User: A tryptophan sits in a loop of the Lachnospiraceae UDP-N-acetylglucosamine kinase, at a site rich in arginines and lysines. How does this minibinder meet it?

Target: MKKFVIFAGVNGAGKTTLFQVGGSYADIPRVNIDEMVREEGSWKDKNLVTVIGKRAVKTVDMFLSQGVSFNQETTLCGRSIMNNIHKAKESGYEIEMFYVGLESPELAIQRVEKRVRDGGHGIPETDVRRRYDESINNLKEVIPVCNRIWIYDNSDQFRMIATFIDGKCVDKAENIPDWCAFLADYSV

Starting binder: MSSNLSPASRRAIAALEREARRILRRMRAHPEYAESIGMDLIDAIGNPPPDPPEDLFERIMSE

Predicted starting complex, target first:
Amino acid sequence: MKKFVIFAGVNGAGKTTLFQVGGSYADIPRVNIDEMVREEGSWKDKNLVTVIGKRAVKTVDMFLSQGVSFNQETTLCGRSIMNNIHKAKESGYEIEMFYVGLESPELAIQRVEKRVRDGGHGIPETDVRRRYDESINNLKEVIPVCNRIWIYDNSDQFRMIATFIDGKCVDKAENIPDWCAFLADYSV
Amino acid sequence: MSSNLSPASRRAIAALEREARRILRRMRAHPEYAESIGMDLIDAIGNPPPDPPEDLFERIMSE
């Protein structure tokens, strides 16, 4: 079965932990724009950035045409990931998402600041806040499109919050964090 | 075989150009955030509306 596997979460949410939970799905071919830029040059080279953007689209189209299973790490923000999900669905792919969230944008900002202190790349606070809201909205939108979604919280200890199969909630944690309030619309 | 873009398509392309140029100016002004802002630029220019001009990226980069 050809699969598109998505490791999703806002900046600072702990997507590395999702790769561990994803097991062998983390070892299949990956579309990673950040790696493409670093391999070819620098994010400061704006001409390179536009070339890499085109290459990323072509790479996804190539995987889809060949029936190759692949994964992508994403914040689940923007048009690109949503387009890829729909194109993969139309191409007969099984869509599986591992999603990790945080209780608040303030926590996400704190986590990003810690990574910067540890040598990571900076992210403007306004971008963190915008992406926090957009990511959750897009998660809600892909529930009917994805074949499976595992939702986790990493505000304190990493824990599973809910499982969706084909748009239906099949498992929910007893204590639902506020950022997952939309789960109240779904009965197990 | 020239492009006969609808008014809606022309508006969508113009909106994309404005968005991309705004992001590019932000990226130039804040090189310390190049990776984060650059992801927004890639998302904008990598997902144009249907039938974009062939020189769309060149026009955006020339500012």

Expert: Every structure and binding effect here is computed, not measured. The binder's second helix lays A34, E35, M39 and I42 against that tryptophan, target W43. From the same helix, S36 hydrogen-bonds to target R131, D40 pairs with target R130 and R131, and D43 engages target R79 and S80. This design is the first reference.

User: What does S36F do?

Expert: It is expected to reduce affinity sharply. The serine rests against target I123 and hydrogen-bonds to R131, whereas the mutant has no reliable placement. A bulky ring without a hydroxyl probably suits this polar spot poorly.

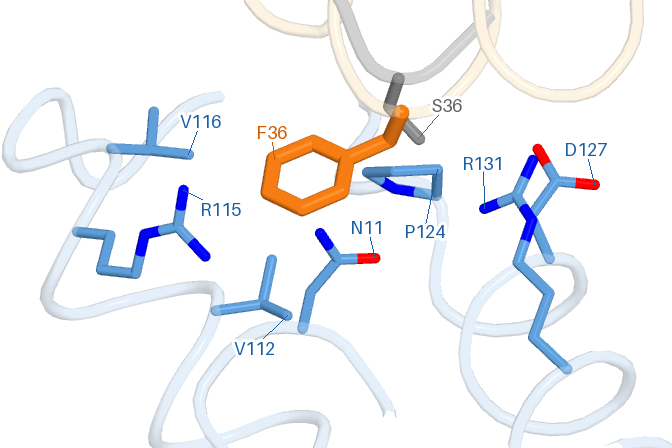
S36F, with the old side chain gray, the new one orange and target residues, including R115, D127 and R131, blue. Each close-up shows one of several predicted models, with close polar atoms joined by dashes; the text follows the consensus of the predictions, so the two can differ.

User: And R26E with F57L?

Expert: This mutant underperforms badly in silico. Binder R26 forms a salt bridge with target D127, and F57 leans on target K54; with both replaced, docking becomes uncertain. Repulsion between E26 and the aspartate is plausible, but neither mutation is isolated.

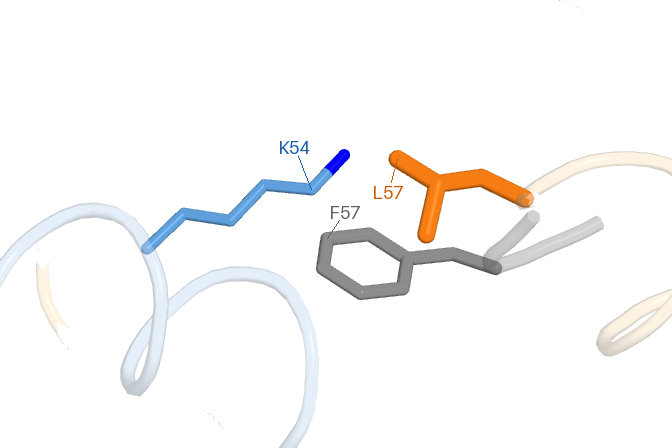
F57L beside target K54, overlaid on the reference pose.

User: What about L56F?

Expert: Predicted affinity is about the same, so L56 stays. Neither side chain at this third-helix position keeps steady contact with the target, which may explain the indifference.

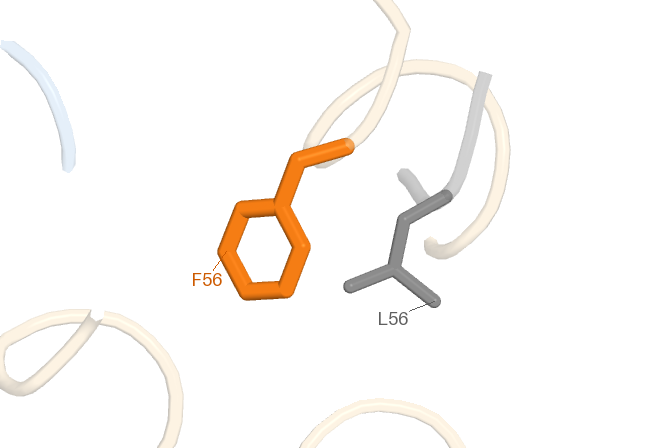
L56F, with no target residue near enough to draw.

User: How does R26F fare?

Expert: It is computed to be strongly unfavorable. Phenylalanine cannot replace the first helix's salt bridge to target D127, and no dependable pose emerges. That suggests the positive charge matters here.

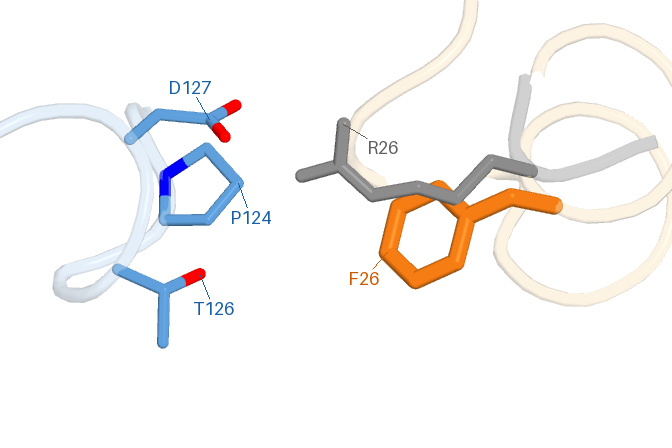
R26F overlaid on the reference pose, near target P124, T126 and D127.

User: What happens with E35N?

Expert: The modelled interface improves, and this mutant becomes the reference. Binder E35 lies against target W43 and H121, but close to the negative D34. Asparagine keeps that packing, drops the charge and hydrogen-bonds to W43. Either the new bond or reduced repulsion could account for the gain.

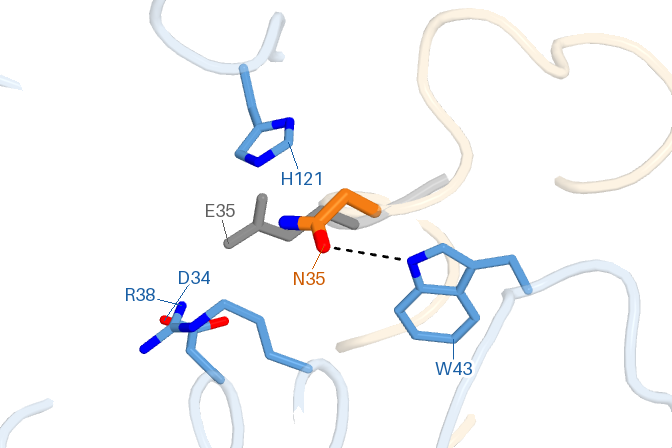
E35N among target D34, R38, W43 and H121.

User: And L16F, Y33H and N35E together?

Expert: The combination outperforms the reference in silico, and all three mutations carry forward. Binder position 16 has no lasting contact either way. In the loop, H33 keeps target P124 but gives up the tyrosine's contacts with G122 and I123. The restored E35 loses the hydrogen bond to target W43 and again neighbors D34, but now forms a salt bridge with target R38, possibly offsetting the repulsion. Binder L24 and M27 also settle against target K46. No single mutation can be credited.

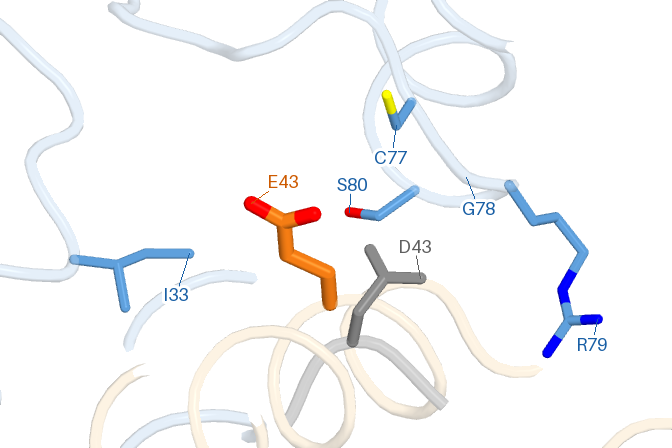
D43E is drawn with target I33, C77, G78, R79 and S80.

User: That follows E35N, but what about D43E?

Expert: D43E comes before that triple mutant, on the E35N reference, and there it is less likely to bind, by the model, so D43 stays. The aspartate lies against target G78 and R79 and hydrogen-bonds to the backbone of R79 and S80. Glutamate, one carbon longer, merely rests on S80. Losing those bonds in this background probably explains the cost. The triple mutant is the reference from here.

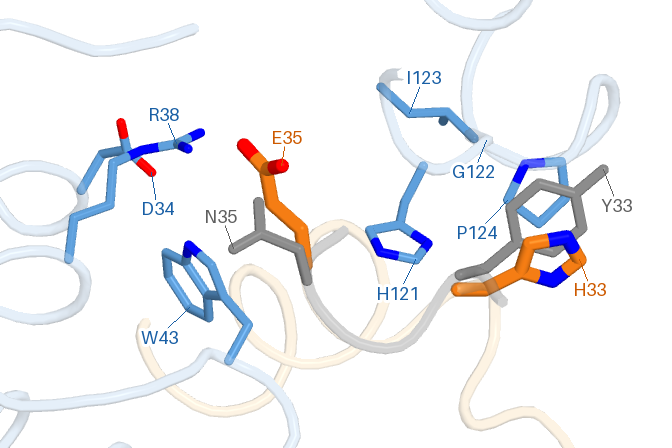
N35E and Y33H with target D34, R38, W43 and H121 through P124.

User: What do E35L and F57H do?

Expert: The modelled interface deteriorates markedly. L35 contacts target W43 and H121 but cannot pair with R38. F57 lies against target T50 and K54, whereas H57 only grazes T50. Binder S36 also loses a hydrogen bond to target D127. Either mutation could be responsible.

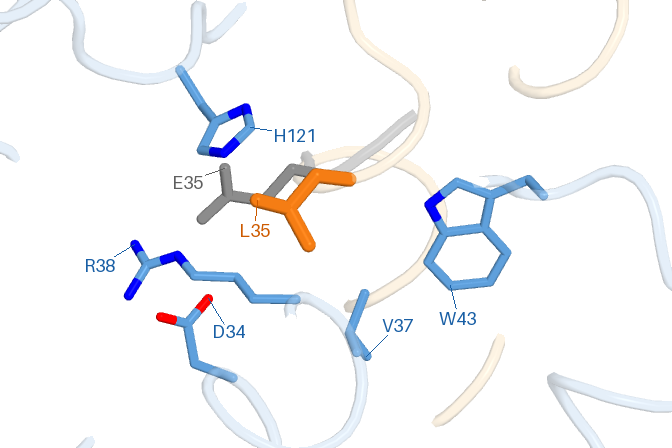
E35L among target D34, V37, R38, W43 and H121.

User: And E35L with G46L and M61S?

Expert: Together they are expected to reduce affinity greatly. In the reference, E35 pairs with target R38, the G46 backbone hydrogen-bonds to target N83, and M61 covers target K46, N47 and T50. The mutant cannot be placed with confidence. Leucine may crowd the glycine's space and serine may offer too little surface, but their effects cannot be separated.

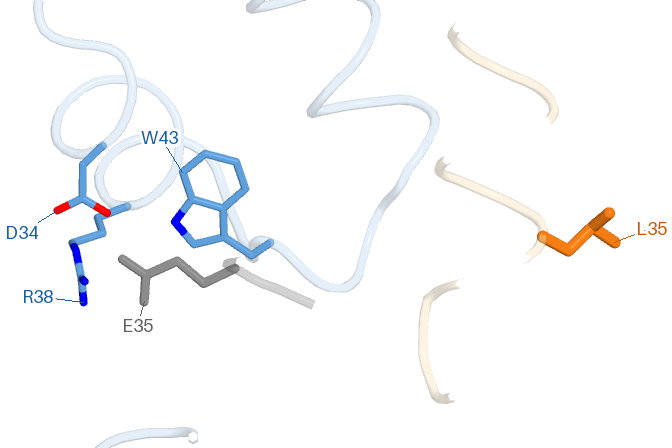
E35L overlaid on the reference pose, beside target D34, R38 and W43.

User: What does H33Y do alone?

Expert: It is computed to be roughly neutral, so H33 stays. Tyrosine adds target G122 and I123 to the P124 contact, while binder S36 loses its bond to target D127. Histidine therefore seems unlikely to explain the earlier triple mutant's gain by itself.

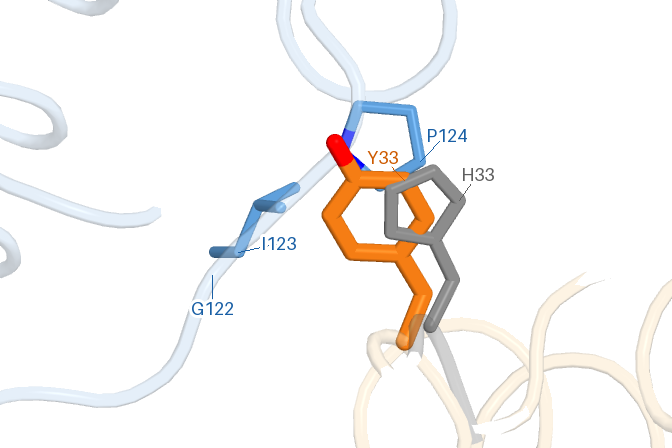
H33Y beside target G122, I123 and P124.

User: And H33Y with D43E?

Expert: The pair performs on a par with the reference in silico and is not kept. Y33 again spreads across target G122 to P124. This time E43 preserves the hydrogen bonds to the backbone of target R79 and S80, while touching G78 and S80, which may be why it is tolerated.

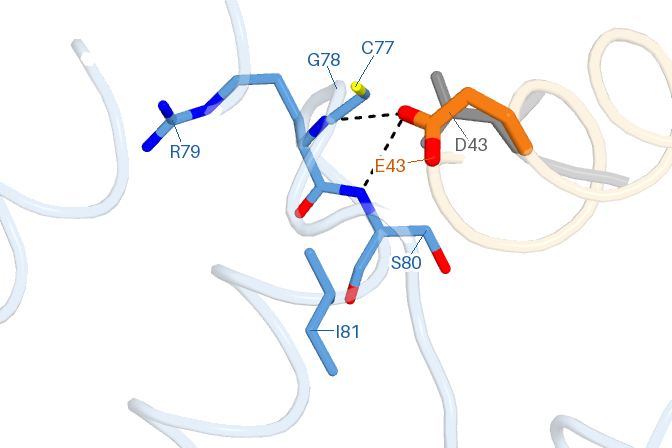
D43E alongside target C77 through I81.

User: How about E58D?

Expert: The modelled interface is essentially unchanged, and E58 stays. Neither acid holds a steady target contact in this comparison, so shortening it presumably matters little.

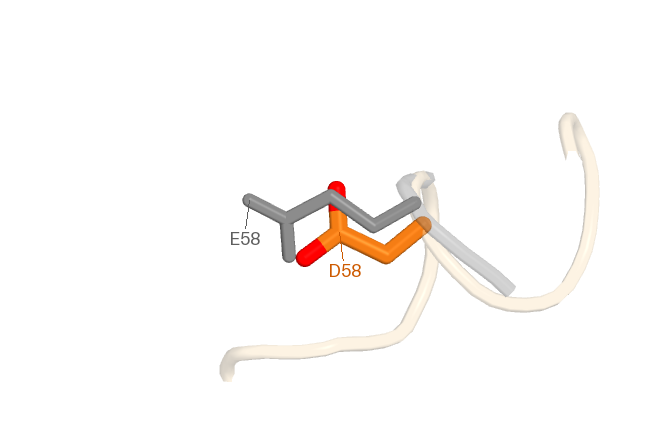
E58D, with no target residue within drawing range.

User: What comes of E32N with L41D?

Expert: This mutant is far less likely to bind, by the model. Binder E32 only brushes target G122, and N32 has no stable partner. L41 sits against target V49, whereas D41 just reaches target T17, with the binder in a different pose. Putting a charge into a hydrophobic contact is the likelier cause, though it is not isolated.

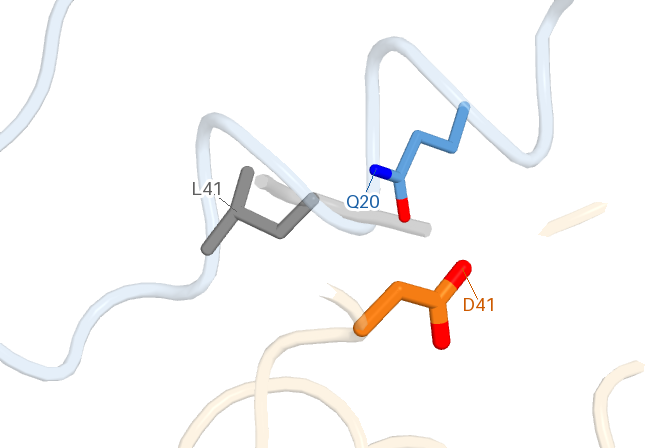
L41D near target Q20, with the reference binder overlaid on the new pose.

User: And E32I, D40N and F57L?

Expert: They are computed to be highly unfavorable. In the reference, E32 skims target G122, D40 forms salt bridges with target R130 and R131, and F57 meets target T50 and K54. The mutant has no trustworthy pose. Neutralizing D40 is a plausible cause, but F57L also appears in an earlier mutant that fares badly.

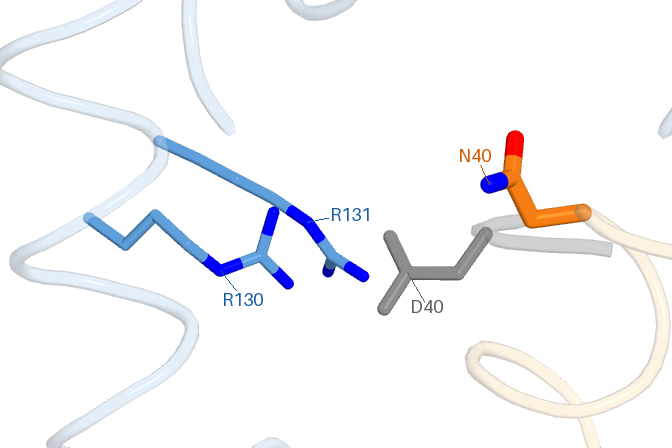
D40N overlaid on the reference pose, facing target R130 and R131.

User: What about F16A with D43E?

Expert: The pair is expected to enhance affinity and becomes the reference. Binder position 16 still makes no steady contact. E43 retains the aspartate's bonds to the backbone of target R79 and S80 and adds packing against S80. Binder G46 gains a backbone hydrogen bond to target S80, and M39 shifts from target W43 to R131. A closer fit around S80 may help, but the contacts do not reveal what A16 contributes.

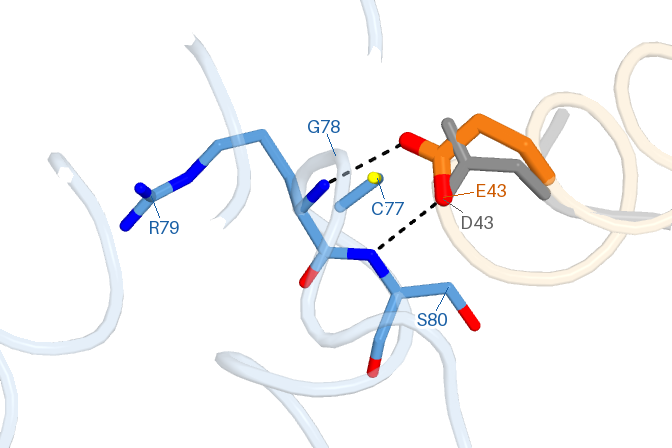
D43E next to target C77, G78, R79 and S80.

User: Which design is best overall?

Expert: That F16A and D43E mutant, which far outperforms the starting design in silico. Its net mutations are L16A, Y33H and D43E.

Final binder: MSSNLSPASRRAIAAAEREARRILRRMRAHPEHAESIGMDLIEAIGNPPPDPPEDLFERIMSE

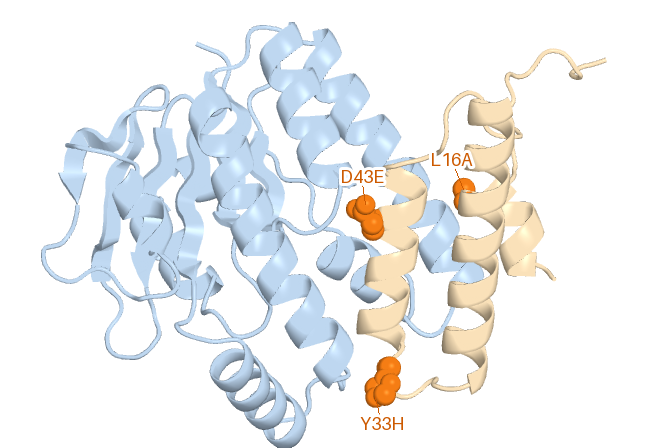
The final complex, with the target pale blue, the binder pale orange and side chains that differ from the start as orange spheres.

User: What does this target want from a binder?

Expert: The predictions favor a central helix with both polar and hydrophobic anchors. That means a small hydrogen-bonding residue at binder position 36 for target D127 and R131, an acid at 40 for target R130 and R131, and hydrophobic side chains at 41 and 42 around target V49 and W43. Position 43 suits an acid that reaches the backbone of target R79 and S80, with the better length depending on the surrounding sequence. At 35, glutamate or asparagine can each serve beside target W43. On the flanks, the predictions favor R26 opposite target D127 and, less certainly, keeping F57 and M61. Binder positions 16, 33, 56 and 58 tolerate the replacements tried.

The clearest things to avoid are phenylalanine at 36 or 26. Judging only from combined mutations, a charge at 41, a neutral residue at 40, leucine at 35 or 46, and smaller side chains at 57 or 61 are also predicted risks.